# Mutating a minibinder against PyrR

The starting design is a 65-residue minibinder that rests two helices and a loop against the bifunctional protein PyrR, from the Terrabacteria group.

Target sequence: MPAKTIMDNAQIKRAVTRMTHEILEKHKGSENIVLLGIKTRGEHLAKKIQEKIAEIEGITLPTGTIDISGFRDDRPEDVNTENAVVVDTDFSDKSVVIVDDVLETGRTIRAAIDAILNTARPTMISLAILVDRGHRELPIRPDYIGKNIPTSKSEKVSVKVEEVDQESSVTIL

Starting binder: PDDSGEYTDPETIAAAQTYLADSLAEIIKKGNRELQRRIFAFGRKDTVDVDELKQLVKDAQELLQ

Here is the predicted structure of the unmutated complex.
């Protein structure tokens, strides 16, 4: 089957713009938001949201990363927990928005929540996802969705971001 | 010819979608929560309903004129 392009660069930009406005509406502004992008592509998507909020509100949000590689099928004694979440602010009592490229089973998001809660206790954790492809195995639902793209389990969803892949697109293979 | 009610040109469809995205800040300022929510829901869909897109643009233009 030939690859099918679901989103080009302009469509991704429009989705990020809409998701950014949704985030601001739910938070009644931007003052208590911290953005955490799941490495690798979630990091760059979080940066895009941060930049859009700066354009809209004039405020540059604290933005950081979550490296969940040590939390997947790794040992429970992963001692690098203080390195999993990198952000230049204390997010205790802040609203954390997790940003990622694709939501499928929810296991990545559960790992990210564990990493966050090992670091601090935010008032709220919400989830911004560029692509929800379905096939959830956990009761995890995104709060902000770029696009709902129902797929079969045999299909592969490829998200590309310019900072990593030199182009921006969402395709189904 | 240019107001047929159908967006058949991909560049016209893309421009309409960009117009809605760029207009969100002003739509929110105007307080039209119903239009705001329709635009949010439209953006999440996996396909583009061209008739819906046309109506959203028309409603946004009327609100913002």
């Amino acid at each position: 089957m030939p690859a099918k392009t679901i989103m080009d660069n302009a469509q991704i930009k429009r989705a990020v713009t809409r998701m950014t406005h949704e985030i601001l509406e739910k938070h009644k502004g931007s003052e208590n938001i911290v953005l955490l992008g799941i490495k690798t592509r979630g990091e760059h998507l979080a940066k895009k949201i941060q930049e859009k909020i700066a354009e809209i509100e004039g405020i540059t949000l604290p933005t950081g990363t979550i490296d969940i590689s040590g939390f997947r099928d790794d040992r429970p004694e992963d001692v690098n927990t203080e390195n999993a979440v990198v952000v230049d602010t204390d997010f205790s009592d802040k609203s954390v928005v997790i940003v990622d490229d694709v939501l499928e089973t929810g296991r990545t998001i559960r790992a990210a929540i564990d990493a966050i809660l090992n670091t601090a206790r935010p008032t709220m954790i919400s989830l911004a996802i560029l692509v929800d492809r379905g096939h959830r195995e956990l009761p995890i639902r995104p709060d902000y969705i770029g696009k709902n793209i129902p797929t079969s389990k045999s299909e592969k969803v490829s998200v590309k971001v310019e900072e990593v892949d030199q182009e921006s697109s969402v395709t189904i293979l | 010819p240019d107001d047929s009610g159908e967006y058949t040109d991909p560049e016209t469809i893309a421009a309409a979608q960009t117009y809605l995205a760029d207009s969100l800040a002003e739509i929110i300022k105007k307080g039209n929560r119903e239009l705001q929510r329709r635009i949010f829901a439209f953006g999440r869909k996996d396909t583009v309903d061209v008739d819906e897109l046309k109506q959203l643009v028309k409603d946004a233009q009327e609100l913002l004129q």

The binder's first helix lies along target Arg14, Arg18, His21 and Glu25. Its second helix shares this helical surface and meets target Glu22, while its end and the following loop reach target loop residues between Ile145 and Pro150.

All structures and binding effects here are computed estimates that experiments would have to confirm. Each mutant is made from, and compared with, the current lead, initially the starting design.

## 1. Gln36→Tyr

Problem. Binder Gln36, in helix 2, rests against target Glu25 and hydrogen-bonds to it. What is the binding verdict on Gln36→Tyr?

Solution. Unfavorable: predicted binding is much weaker, and the starting design stays. The mutant cannot be placed reliably on the target, so its contacts offer no explanation.

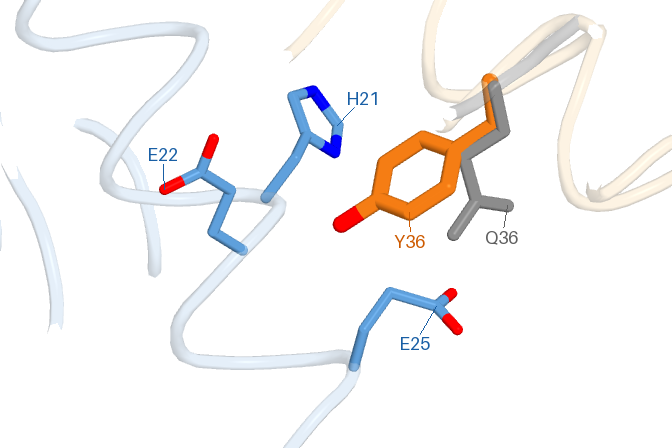
Gln36→Tyr overlaid on the lead's pose, with the old side chain gray, the new one orange, and target His21, Glu22 and Glu25 blue. In every panel, a dashed line is a polar contact in that particular model; the text goes by what most predictions agree on, which may be fewer bonds.

## 2. Phe40→Lys

Problem. Binder Phe40, in helix 2, nestles against target Arg18, His21 and Glu22. Can Phe40→Lys be regarded as beneficial?

Solution. No, it is predicted to be highly detrimental, and no dependable complex emerges. Lysine probably cannot replace the ring's broad packing surface, and its charge may repel target Arg18.

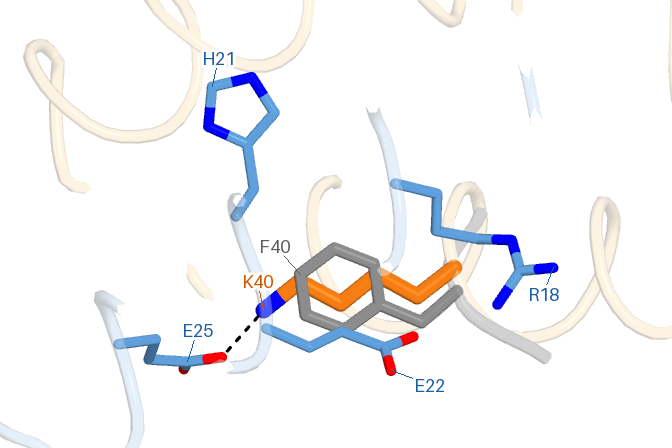
Phe40→Lys beside target Arg18, His21, Glu22 and Glu25.

## 3. Phe40→His

Problem. Histidine offers a smaller, polar ring where binder Phe40 meets target Arg18, His21 and Glu22. Which way does affinity move with Phe40→His?

Solution. Downward, by prediction. His40 touches target Arg18 and Glu22 and hydrogen-bonds to the latter, but loses target His21. Binder Gln36 also loses its hydrogen bond to target Glu25. The new bond apparently fails to repay these losses.

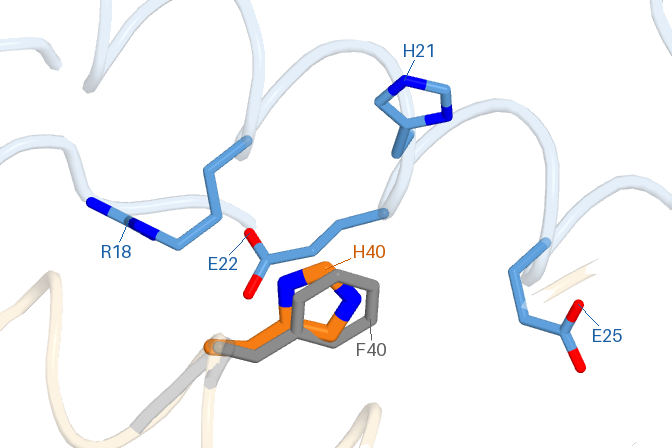
Phe40→His beside target Arg18, His21, Glu22 and Glu25.

## 4. Ala14→Gln

Problem. Binder Ala14, in helix 1, only grazes target Arg14. Is it true that Ala14→Gln would leave binding unaffected?

Solution. No, binding is expected to drop sharply. The mutant's placement is uncertain, but a longer side chain may crowd target Arg14.

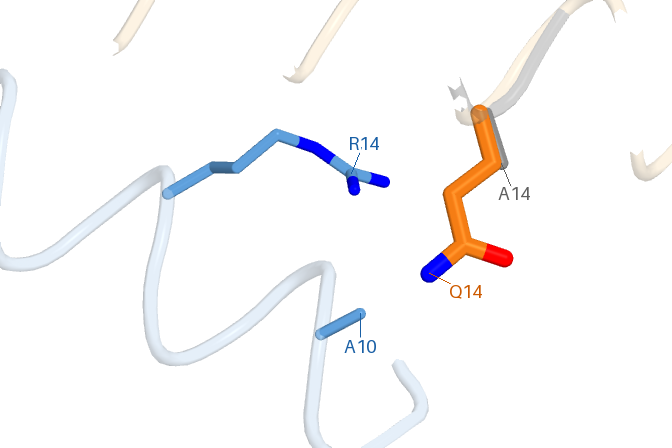
Ala14→Gln overlaid on the lead's pose, near target Ala10 and Arg14.

## 5. Gly43→Trp

Problem. Binder Gly43, late in helix 2, hydrogen-bonds through its backbone to target Arg18. With Gly43→Trp, is binding tightened or loosened?

Solution. Greatly loosened, by the look of the prediction, with no clear binding position. The bulky indole plausibly prevents the close approach that the backbone bond requires.

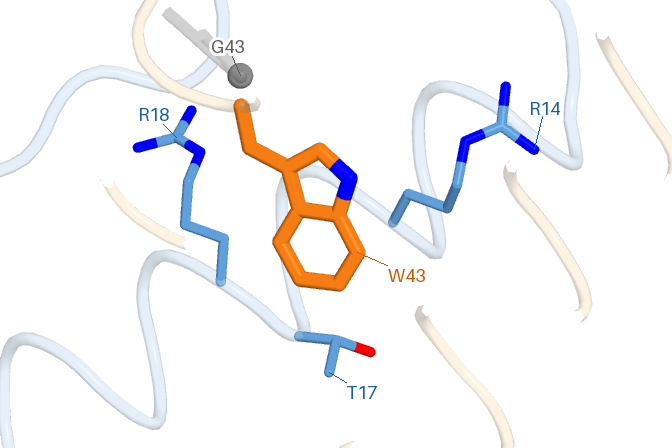
Gly43→Trp near target Arg14, Thr17 and Arg18.

## 6. Ile39→Met

Problem. Binder Ile39, in helix 2, makes only glancing contact with target Arg18. What is the verdict on Ile39→Met?

Solution. Unfavorable: computed binding is weaker, and the complex is poorly defined. Target contacts explain little here. Isoleucine may brace the binder's helices better than flexible methionine does.

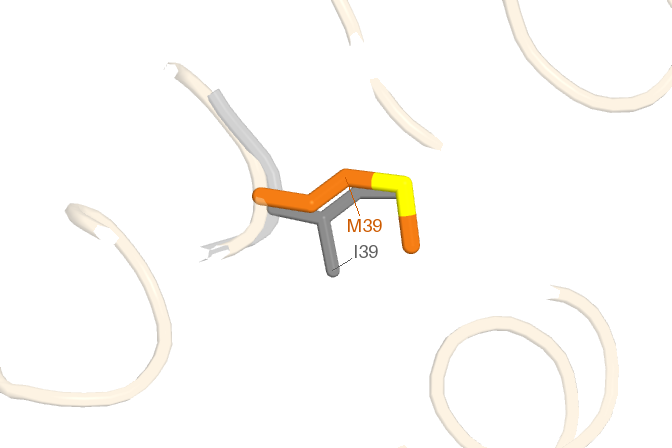
Ile39→Met, with no target residue near enough to draw.

## 7. Gly43→Ala

Problem. Alanine adds a methyl group at binder Gly43, whose backbone bonds to target Arg18. Does Gly43→Ala benefit engagement of the target?

Solution. No, it is modelled as strongly detrimental, and no trustworthy arrangement results. Since both alanine and tryptophan fare badly, the site seems to need glycine's tiny size or its backbone freedom.

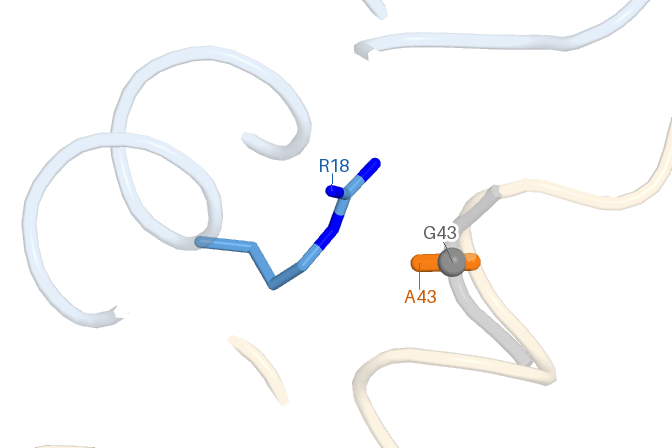
Gly43→Ala beside target Arg18.

## 8. Asp46→Ser

Problem. Binder Asp46, in the loop after helix 2, leans on target Pro150. In which direction does Asp46→Ser move affinity?

Solution. Upward, by prediction, and this mutant becomes the current lead. Ser46 only brushes target Lys147, Asn148, Ile149 and Pro150, which does not readily explain the gain. A small, neutral residue may be easier to accommodate beside this loop.

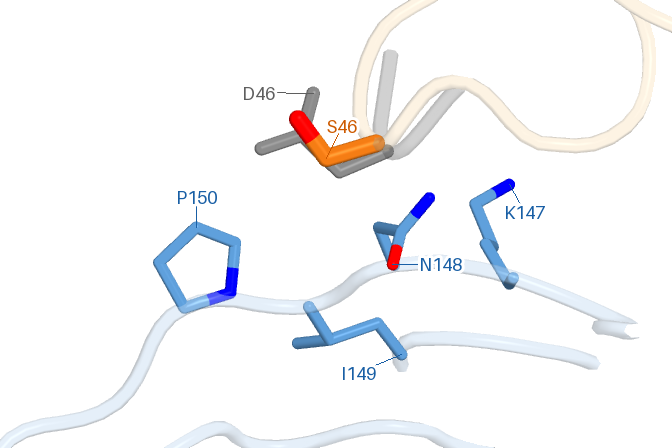
Asp46→Ser alongside target Lys147, Asn148, Ile149 and Pro150.

## 9. Phe40→Leu

Problem. In the lead carrying Ser46, binder Phe40 still lies against target Arg18, His21 and Glu22. Would Phe40→Leu leave binding unaffected?

Solution. No, predicted binding falls steeply, and the mutant finds no convincing fit. Hydrophobicity alone seems insufficient: together with lysine and histidine, leucine points to a need for a flat, nonpolar ring.

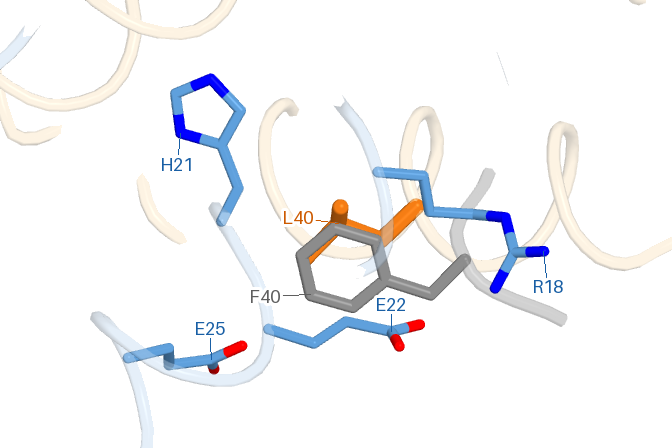
Phe40→Leu beside target Arg18, His21, Glu22 and Glu25.

## 10. Ile39→Ala

Problem. Binder Ile39 scarcely reaches target Arg18. Does shortening it through Ile39→Ala tighten or loosen binding?

Solution. Modelled binding loosens greatly, leaving the placement unresolved. Alanine may open a gap in the binder's own packing, which would fit the milder loss with the larger methionine.

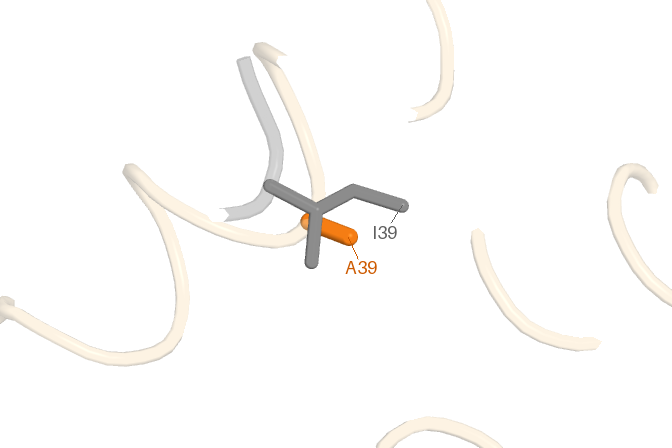
Ile39→Ala, with no target residue within drawing range.

## 11. Arg44→Asn

Problem. Binder Arg44 ends helix 2. On the target, it forms a salt bridge with Glu22, touches Ile145, shares a backbone hydrogen bond with Asn148 and sits near the like-charged Arg18. What is the verdict on Arg44→Asn?

Solution. Unfavorable: much weaker predicted binding. Asn44 keeps the Ile145 contact and backbone pairing, and gains a hydrogen bond to target Asn148, but the salt bridge disappears. That bridge likely outweighs any repulsion from target Arg18.

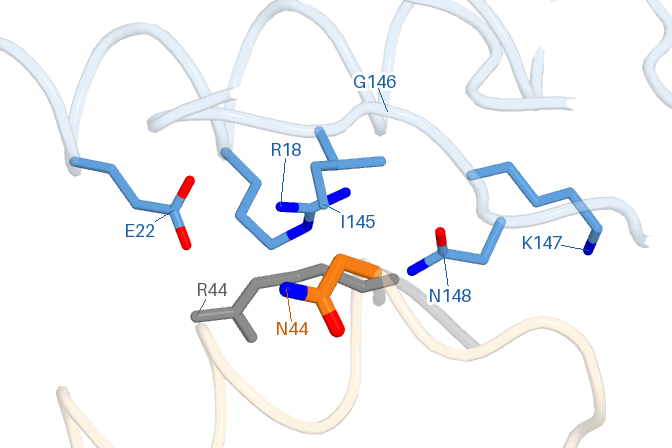
Arg44→Asn among target Arg18, Glu22 and Ile145 through Asn148.

## 12. Gln17→Asn

Problem. Binder Gln17, in helix 1, lies against target Arg14 and hydrogen-bonds to it. Can Gln17→Asn be considered beneficial?

Solution. No, it is computed to be very detrimental. Asn17 still touches target Arg14 but loses the hydrogen bond, probably because its amide sits on a shorter side chain.

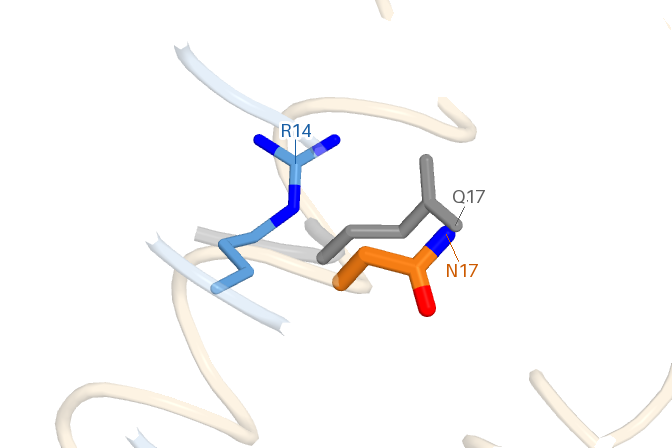
Gln17→Asn beside target Arg14.

## 13. Phe40→His

Problem. Binder Phe40 contacts target Arg18, His21 and Glu22. Which way does affinity move with Phe40→His, now that the binder carries Ser46?

Solution. Far downward in the prediction, this time without a reliable bound structure. Histidine loses in both backgrounds, supporting the inferred preference for a nonpolar ring.

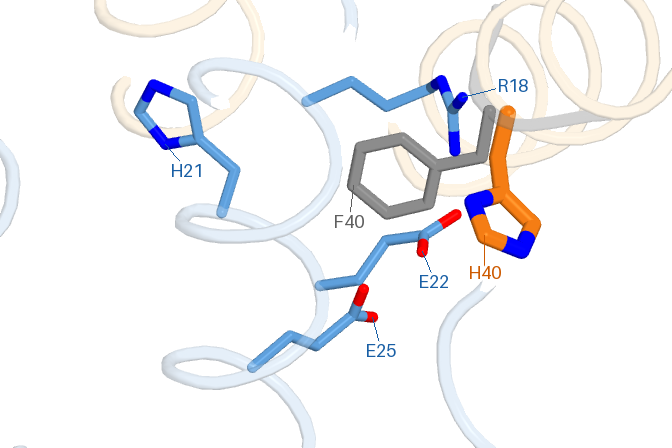
Phe40→His overlaid on the lead's pose, near target Arg18, His21, Glu22 and Glu25.

## 14. Gln17→Tyr

Problem. Binder Gln17 offers target Arg14 both packing and a hydrogen bond. Is it true that Gln17→Tyr would make no difference?

Solution. No, expected binding drops heavily. Tyr17 stays against target Arg14 without hydrogen-bonding to it. Aromatic rings can pair well with arginine, but here the ring seems a poor substitute for a well-placed amide.

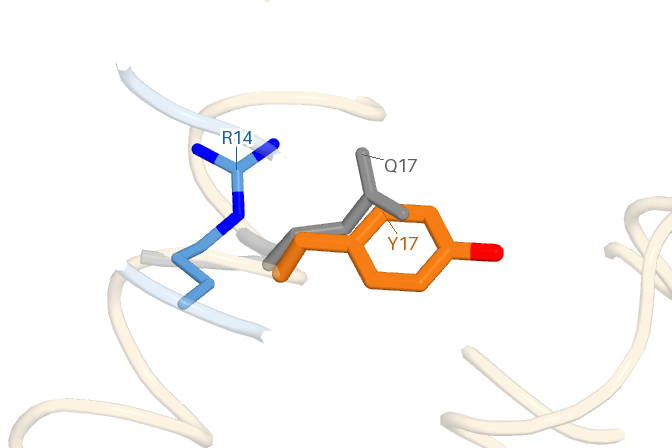
Gln17→Tyr beside target Arg14.

## 15. Gln17→Val

Problem. Valine puts a short, branched side chain where binder Gln17 touches and bonds to target Arg14. With Gln17→Val, is binding tightened or loosened?

Solution. Much loosened, according to the prediction, and the binder's position is doubtful. Valine's side chain cannot hydrogen-bond and suits helices poorly. All three replacements suggest that glutamine's reach and polarity matter together.

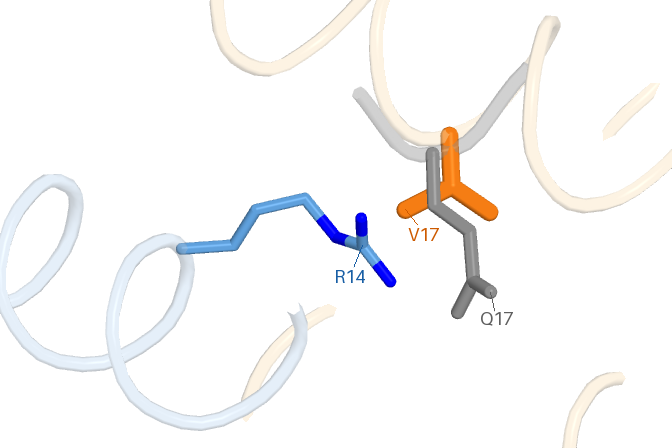
Gln17→Val beside target Arg14.

## 16. Thr18→Asp

Problem. Binder Thr18, in helix 1, hydrogen-bonds to target Arg14. What is the binding verdict on Thr18→Asp?

Solution. Favorable: predicted binding is stronger, and Asp18 joins Ser46 in the current lead. It forms a salt bridge with target Arg14, and the charge attraction probably holds the arginine better than a neutral hydroxyl does.

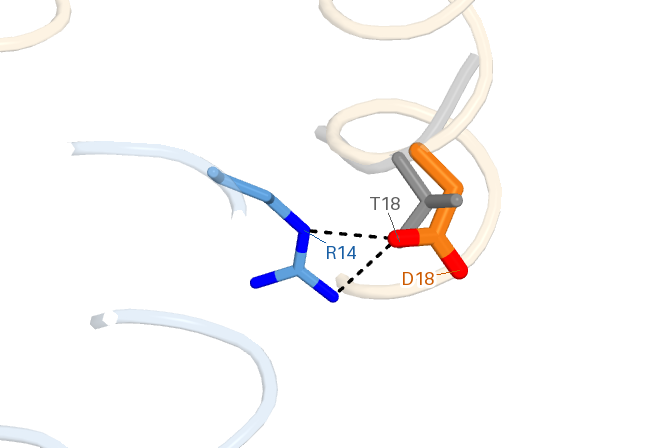
Thr18→Asp beside target Arg14.

## 17. Gln36→Tyr

Problem. In the current lead, binder Gln36 touches target Glu25 without a hydrogen bond. Can Gln36→Tyr be regarded as beneficial here?

Solution. Yes, it is predicted to be beneficial, and this mutant takes the lead. Tyr36 lies against target Glu25 and hydrogen-bonds to it, a likely source of the gain. The same mutation fares very badly in the starting design, so its effect depends on binder Ser46, Asp18 or both; these mutants cannot tell which.

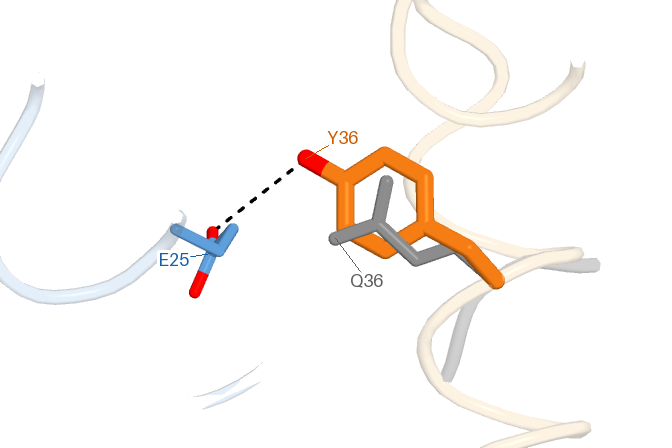
Gln36→Tyr beside target Glu25.

## The resulting design

The best design overall carries Thr18→Asp + Gln36→Tyr + Asp46→Ser. Its predicted binding is far better than the starting design's, and its interface is modelled with confidence.

Final binder: PDDSGEYTDPETIAAAQDYLADSLAEIIKKGNRELYRRIFAFGRKSTVDVDELKQLVKDAQELLQ

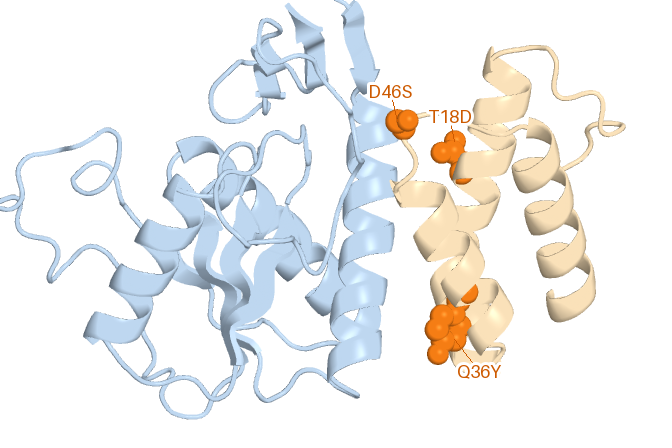
The final complex, with the target pale blue, the binder pale orange and the side chains that differ from the start as orange spheres.

## What PyrR wants from a binder

On binder helix 1, the predictions favor an acidic Asp18 to pair with target Arg14, a small Ala14 nearby, and glutamine at position 17. Gln17 retains only packing in the final complex, so its hydrogen bond may not be the whole explanation. Binder Ala21, Leu24 and Ile28 add nonpolar contacts along the target helix, though no mutant tests them.

On helix 2, they favor a nonpolar aromatic Phe40 against target Arg18, His21 and Glu22, Gly43 for a close backbone approach to target Arg18, and a positive Arg44 linking target Glu22 to the target loop. Binder Ile39 appears to support this face. With Asp18 and a small, neutral Ser46 present, binder Tyr36 is preferred as a hydrogen-bond donor to target Glu25, which also forms a salt bridge with binder Arg37.

The predictions argue against enlarging binder positions 14 or 43, exchanging Phe40 for a polar or aliphatic residue, replacing Gln17 or Ile39 with the alternatives tried, and giving up Arg44's salt bridge.